Side-chain replacements in a minibinder for a ferredoxin family protein

The target is a ferredoxin family protein from Acidithiobacillus.

Target sequence: MPHVITENCIMCRYGSCVDVCPVVCFHEGPNFMTIDPAECVDCGICVNACEANAIFPAAQLPPSLAHYQRLNEALSAVWPLVIEASGPLTDADAWNGAIGKLQHLVGRMNHSGG

Starting binder sequence: QNFNLSPEQLIKIMKRMHKKMKEIAKKDKKKAKKKIKRVISMFRKFYPKEVIEEMEKMFKELEEED

In silico complex, binder last:
């Protein structure tokens, strides 16, 4: 089961997960990061690297965050694969721990076919 | 932090990393080389020299090409 990046990454996008991933399965959006489930090897190295504590194994995904599994898959299909993260967003620390962040997600445009 | 990966998980990671780095190198060899060095450097902190030497051998041809 792959790992999933969830809500607290939105508006933070610290990017330390990218640095530690040996298989380069992260795709970067304007204010969020996603894991391509087809490329993830489920090693768990990224979990403790994430300053936002936003990454879960899919099998341990809290029910309130379950929709992020499909969101990671869908956005990984349209966002660029990144080898090096762009770095934390300017206000990442202020947004870390905020609730209800899905409404702030940027770049979730109607890209159903690219 | 230490990760207690089984030998089977390590082999899977190394094989997938090798495949991924070859794909990246087709488009940008310099980025692939840089990523390989960063990952090996990270693993060196947590794994014995024998594991690191296996990783280095696996990627040697990619590190030597321009």

All structures here, and all judgments of whether a change strengthens, weakens or preserves binding, are computed rather than measured.

The first candidate has isoleucine in place of the binder's Met17, which rests against target Pro22. As modeled, the replacement appears to impair binding, so the starting design remains the incumbent, the design to beat. Isoleucine still reaches Pro22, but binder Ile13 no longer does, and other nearby contacts shift. A side chain that branches close to the backbone may fit less easily here than flexible methionine.

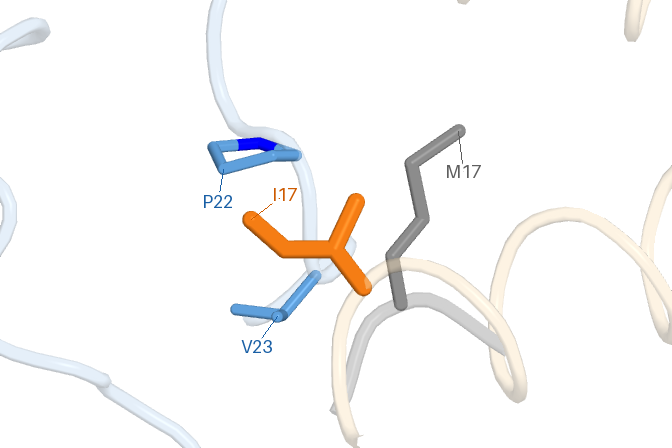
Isoleucine in place of Met17, with the old side chain gray, the new one orange, and target Pro22 and Val23 blue. Here and below, any dashes link polar atoms that lie close in one sampled model; some don't hold up in repeat predictions, and the text doesn't count them.

Next is alanine in place of Met42, which lies in the binder's second helix and touches target Val20 and Ile45. The predicted effect is favorable, and this candidate becomes the incumbent. Alanine keeps only the Val20 contact, while binder Val39 now reaches Val20 too. A smaller side chain probably lets the helix settle better against the target.

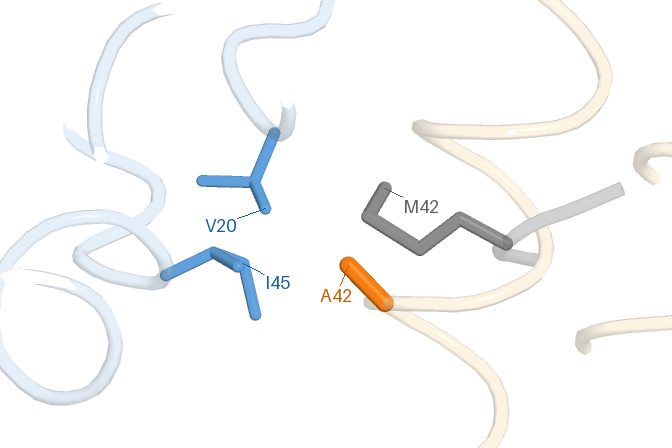
Alanine in place of Met42, beside target Val20 and Ile45.

In the first helix, histidine goes in place of Lys12, which has no stable target partner, and aspartate in place of Lys20, which lies against target Val23 and Val24. Predicted affinity increases relative to the incumbent, and both replacements are carried forward. His12 meets target Val41, while Asp20 keeps both valine contacts and adds a hydrogen bond to the Val24 backbone. Either replacement could account for the gain.

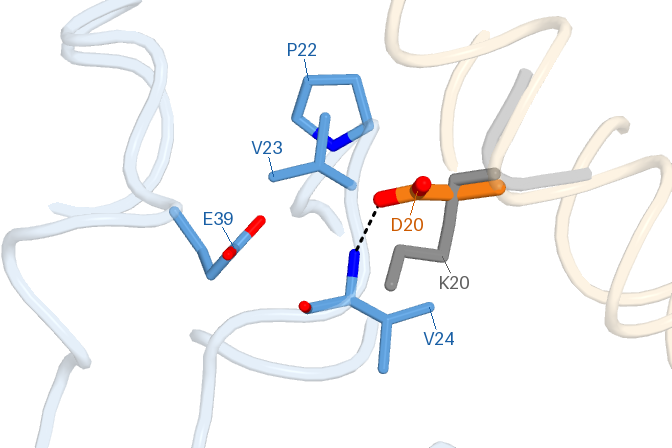
Aspartate in place of Lys20, near target Pro22, Val23, Val24 and Glu39.

Glutamate in place of Arg16 alters a residue that touches target Val23 and Val41 and holds target Glu39 through a salt bridge and a backbone hydrogen bond. This candidate should bind less avidly than the incumbent. Of those contacts, only the one with Val41 survives. The likely cause is the exchange of a long, positive side chain for a shorter one that repels Glu39.

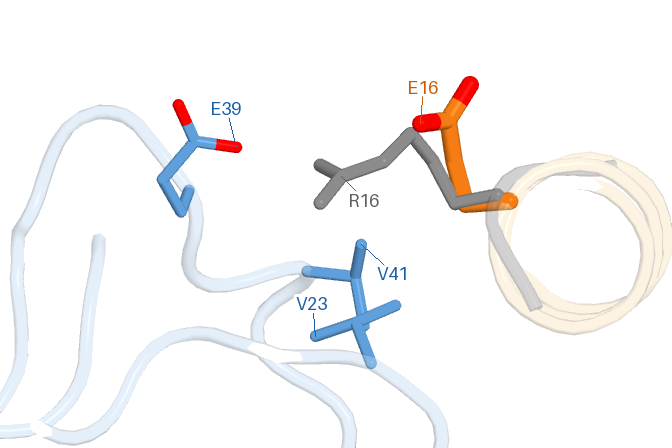
Glutamate in place of Arg16, with target Val23, Glu39 and Val41.

Another candidate has asparagine in place of Asp20, the partner of target Val23 and Val24, and tyrosine in place of Ala42, which touches target Val20. We would expect much weaker binding than the incumbent's. Asn20 bonds to the Val23 backbone but leaves Val24, and Tyr42 extends to target Ile45. Renewed bulk at position 42 may unseat the helix, though the two effects cannot be separated.

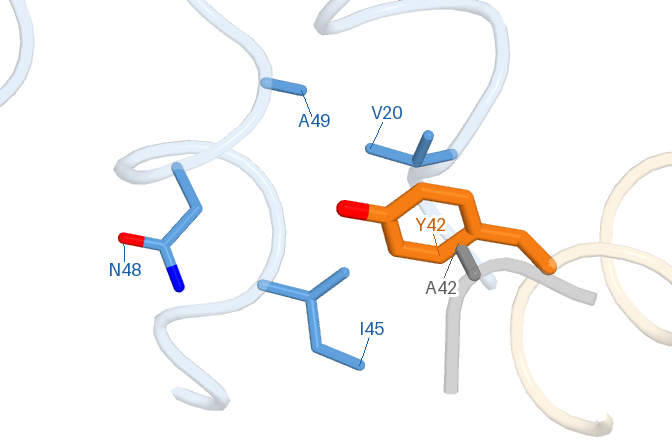
Tyrosine in place of Ala42, near target Val20, Ile45, Asn48 and Ala49.

Arginine in place of Gln9 changes a first-helix position with no lasting target contact. In the model, it appears to impair binding severely. Arg9 gains a hydrogen bond to the backbone of target Asp42, but binder Val39 and Phe43 lose touch with target Cys21 and Cys43, respectively. The new bond may come at the expense of packing elsewhere.

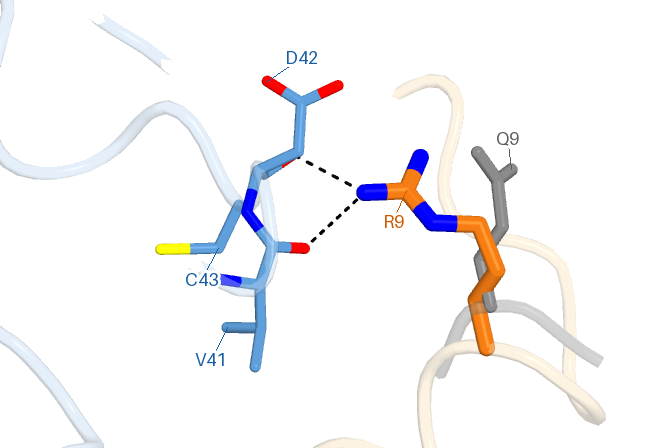
Arginine in place of Gln9, beside target Val41, Asp42 and Cys43.

Asparagine now goes in place of both Phe43 and Tyr47. The former covers target Pro22, Cys43 and Ile45, and the latter, in the following loop, hydrogen bonds to the Cys43 backbone. The computed effect is strongly detrimental. The binder cannot be placed reliably, so its new contacts are unknown. Removing both aromatic rings plausibly strips away important nonpolar surface.

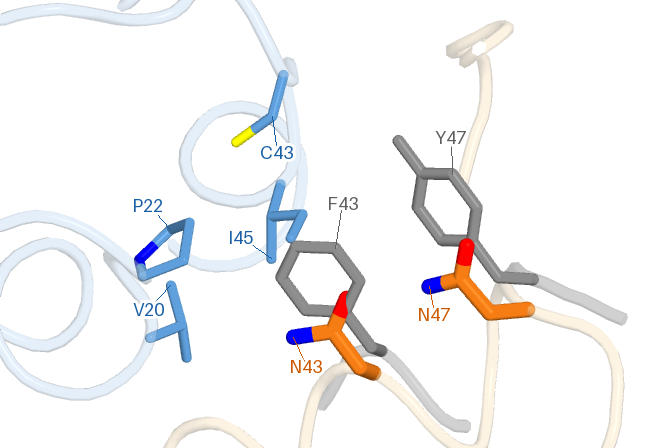
Asparagines in place of Phe43 and Tyr47, with target Val20, Pro22, Cys43 and Ile45.

The next candidate has tyrosine in place of both Lys35, which bonds to the backbone of target Val18, and Ala42, which sits on target Val20. Modeled affinity falls far below the incumbent's. Tyr35 bonds to the target backbone at Cys21 and Val23 and touches Ile83, and Tyr42 adds target Ile45. Yet binder Ile13, Asp20 and Ile24 all give up packing, suggesting that the added bulk displaces the first helix.

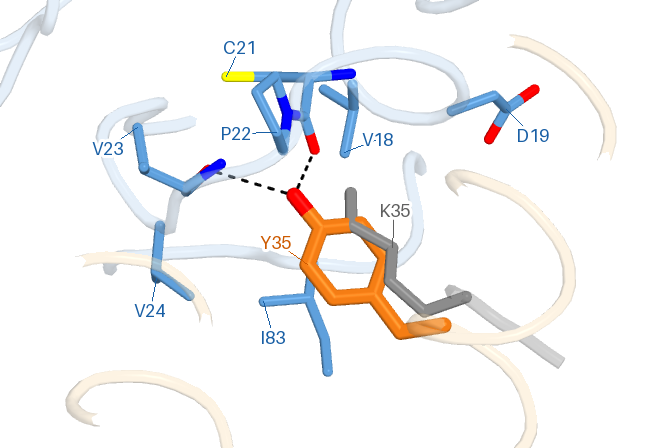
Tyrosine in place of Lys35, among target Val18, Cys21, Val23 and Ile83.

Serine in place of Phe3 comes with phenylalanine in place of Ile24 and leucine in place of Lys31. On the target, the Phe3 ring meets Cys43 and Gly44, the isoleucine meets Val24 and Ile83, and the lysine grazes Ile83 and Glu84. This binder is expected to hold less avidly than the incumbent. Leu31 settles against Ile83 and Glu84, but Ser3 finds no regular partner and Phe24 misses Val24. Those losses probably outweigh any gain.

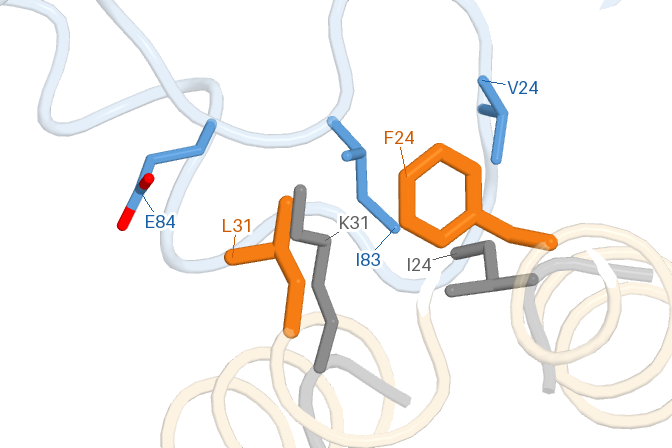
Leucine in place of Lys31 and phenylalanine in place of Ile24, with target Val24, Ile83 and Glu84.

Leucine in place of Lys31, at the edge of target Ile83 and Glu84, is now joined by leucine in place of Lys33, which has no regular target contact, and histidine in place of Phe46, which touches target Ile45 and Asn48. We would expect stronger binding than the incumbent's, and all three replacements are kept. Leu31 fits against Ile83 and Glu84, while Leu33 stays out of the interface. His46 retains the old ring's contacts and adds a hydrogen bond to Asn48, and binder Met21 reaches target Pro22. Both the packing and the bond may help, but neither is tested alone.

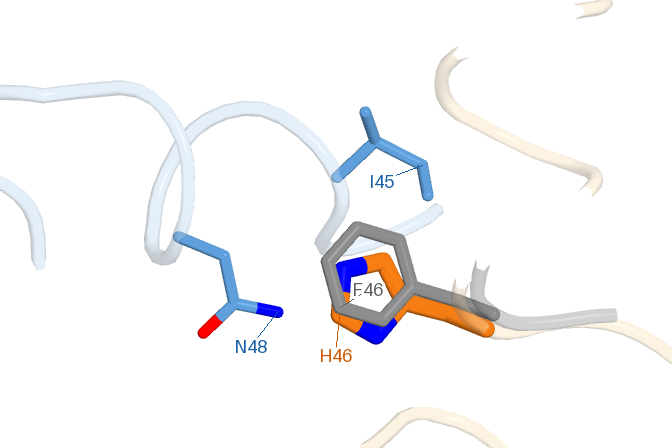
Histidine in place of Phe46, beside target Ile45 and Asn48.

Glutamine in place of Ile13 alters a first-helix contact with target Val41 and Cys43. The modeled replacement appears to impair binding greatly, and no dependable arrangement of the complex emerges. A polar amide is probably a poor substitute for hydrocarbon against this nonpolar patch.

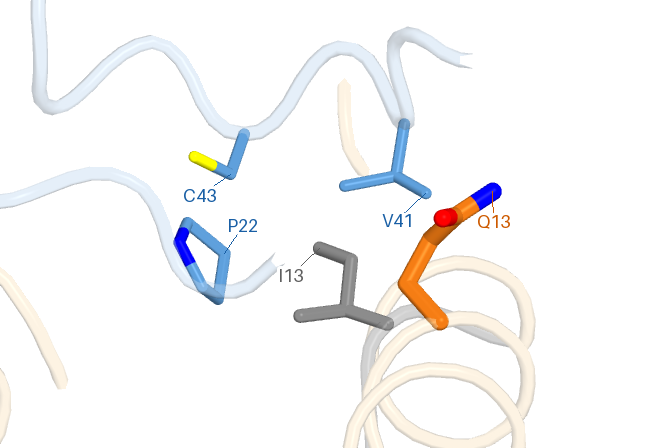
Glutamine in place of Ile13, overlaid on the incumbent's pose, with target Pro22, Val41 and Cys43.

Glutamate in place of Ile13 changes the same contact with target Val41 and Cys43. Its predicted effect is strongly detrimental. Glu13 keeps only Val41, which binder His12 and Arg16 both lose, although binder Asn4 picks up target Asp42. Burying a charge means shedding its water, a cost that may explain the disruption.

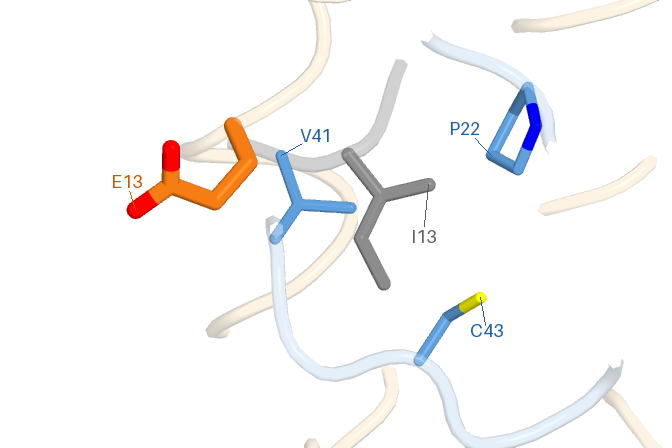
Glutamate in place of Ile13, near target Pro22, Val41 and Cys43.

Tyrosine in place of Asn2, which has no settled partner, accompanies methionine in place of Ile24, on target Val24 and Ile83, and histidine in place of Lys34, which forms a salt bridge with target Glu84. Computed affinity drops sharply relative to the incumbent. Tyr2 reaches target Cys43 and Ile45, and Met24 keeps both partners, but His34 disengages. The missing salt bridge is a plausible contributor.

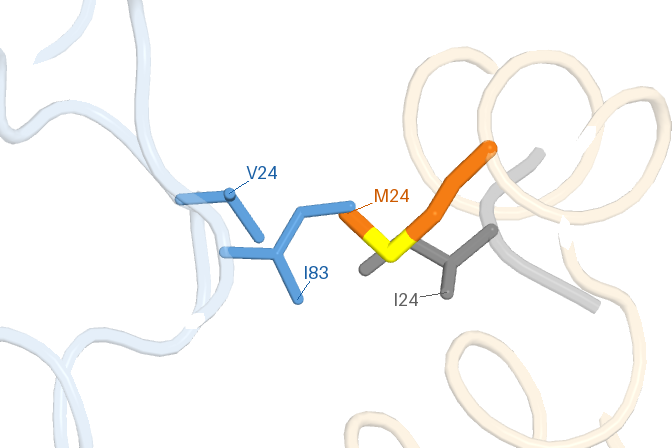
Methionine in place of Ile24, beside target Val24 and Ile83.

Next come lysine in place of Arg16, tyrosine in place of Lys35 and glycine in place of Arg38. The arginines form salt bridges with target Glu39 and Asp19, respectively, and Lys35 bonds to the target backbone at Val18 and Cys21. The candidate is predicted to bind far less avidly than the incumbent. Lys16 keeps its salt bridge but not the bond to the Glu39 backbone, Tyr35 preserves its backbone bonds, and Gly38 scarcely reaches Asp19. Glycine may cost both a charge pair and helix stability, though its share is uncertain.

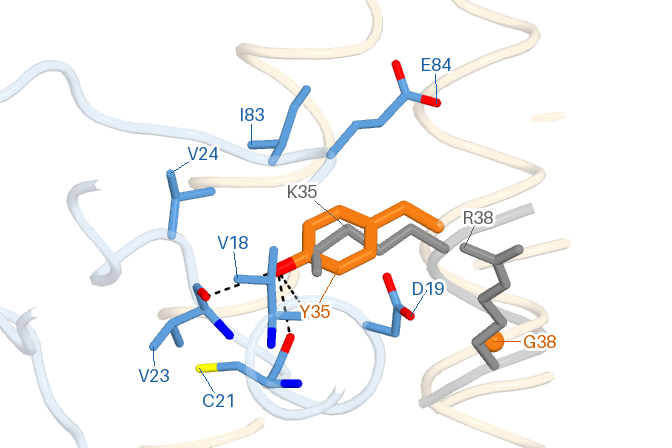
Tyrosine in place of Lys35 and glycine in place of Arg38, with target Val18, Asp19, Cys21 and Ile83.

Valine in place of Met21, which touches target Pro22, is combined with phenylalanine in place of Ile24, on target Val24 and Ile83, and isoleucine in place of Ala42, on target Val20. We would expect weaker binding than the incumbent's. Val21 falls short of the target, Phe24 again misses Val24, and Ile42 keeps Val20 while binder Val39 loses it. All three remain nonpolar, so shape is the likelier difficulty.

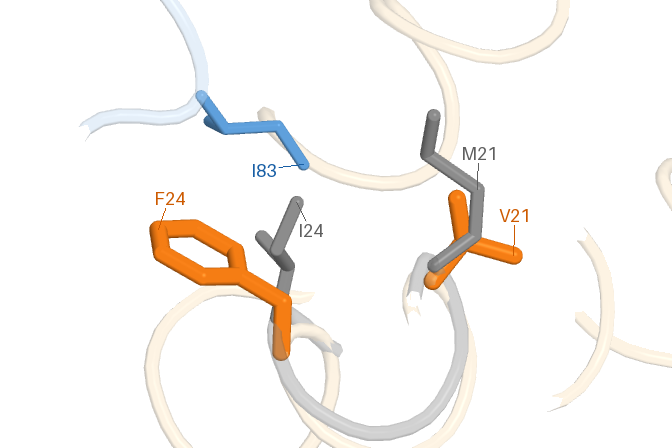
Phenylalanine in place of Ile24 and valine in place of Met21, near target Ile83, with the incumbent overlaid on the new pose.

Tryptophan goes in place of Lys35, which bonds to the target backbone at Val18 and Cys21, and lysine in place of Phe43, which covers target Pro22, Cys43 and Ile45. As modeled, the pair appears to impair binding severely. The binder's position is too uncertain for contacts to be read. A charge on a nonpolar patch, a bulky ring against the target backbone, or both could be responsible.

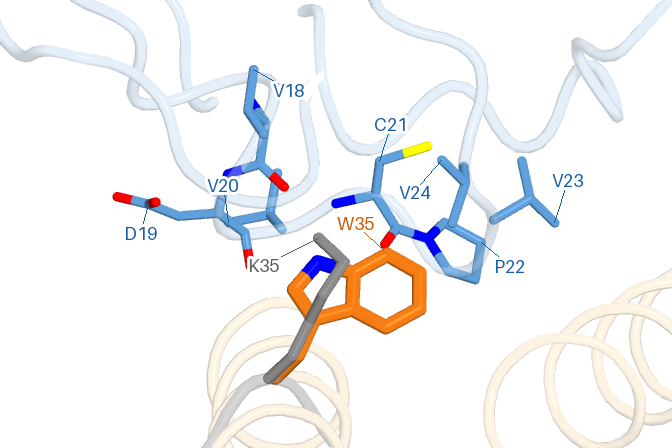
Tryptophan in place of Lys35, overlaid on the incumbent's pose, along target Val18 through Val24.

Another candidate has asparagine in place of Arg38, the salt-bridge partner of target Asp19, and tyrosine in place of both Val39 and Ala42. These two touch target Val20, with Val39 also on Pro22. The predicted effect is strongly detrimental. Asn38 trades the salt bridge for a backbone hydrogen bond, both tyrosines reach target Ile45, and binder Lys34 parts from target Glu84. Crowding and lost charge pairs probably outweigh the new packing.

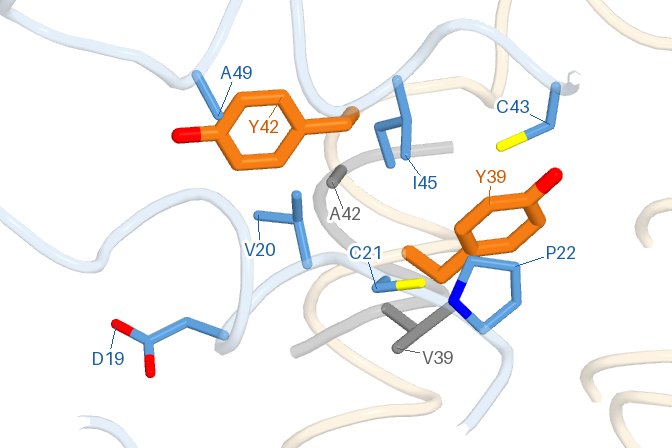
Tyrosines in place of Val39 and Ala42, among target Val20, Pro22, Cys43 and Ile45.

Phenylalanine in place of Ile13, on target Val41 and Cys43, comes with tyrosine in place of Leu31, on target Ile83 and Glu84, and histidine in place of Phe43, on target Pro22, Cys43 and Ile45. Predicted affinity decreases greatly relative to the incumbent. The binder docks differently: Phe13 adds Pro22, Tyr31 bonds to target Glu39, and His43 keeps only Pro22, bonding to its backbone. With the whole pose changed, no single replacement can be blamed.

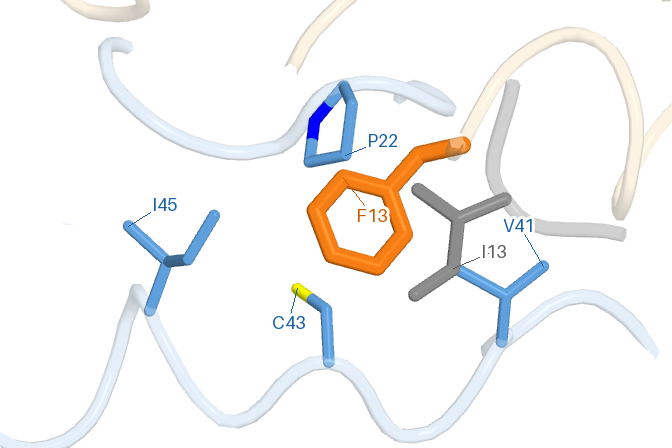
Phenylalanine in place of Ile13, with target Pro22, Val41, Cys43 and Ile45.

The best design overall is the incumbent carrying His12, Asp20, Leu31, Leu33, Ala42 and His46. It is predicted to bind far better than the starting design, and its interface is modeled with confidence.

Final binder sequence: QNFNLSPEQLIHIMKRMHKDMKEIAKKDKKLALKKIKRVISAFRKHYPKEVIEEMEKMFKELEEED

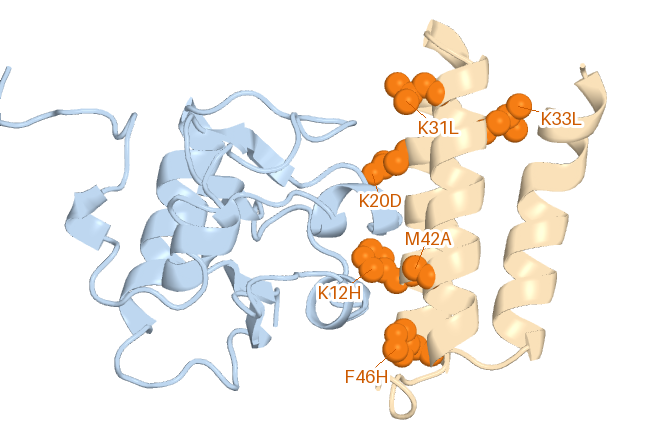
The whole final complex, with the target pale blue, the binder pale orange and the side chains that differ from the start as orange spheres.

The predictions favor a binder whose two helices fit closely over the target's nonpolar Val20, Pro22, Val24, Val41, Cys43, Ile45 and Ile83. Single replacements give the clearest advice for the binder: isoleucine over a polar or acidic residue at 13, arginine over glutamate at 16, methionine over isoleucine at 17, and small alanine over methionine at 42. Combined replacements suggest, less firmly, keeping phenylalanine at 43 and nonaromatic, hydrophobic side chains at 21, 24, 31 and 39.

Around that core, the favored design sets positive Arg16, Lys34 and Arg38 against target Glu39, Glu84 and Asp19. Binder Asp20, Lys35 and Tyr47 hydrogen bond to the target backbone, and His46 to target Asn48. The predictions argue against giving up those salt bridges, putting arginine at 9, making 13 or 43 polar, or adding bulky rings at 35, 39 or 42, although such rings are only tested alongside other replacements. A new contact is worth judging by what the rest of the interface loses to make room for it.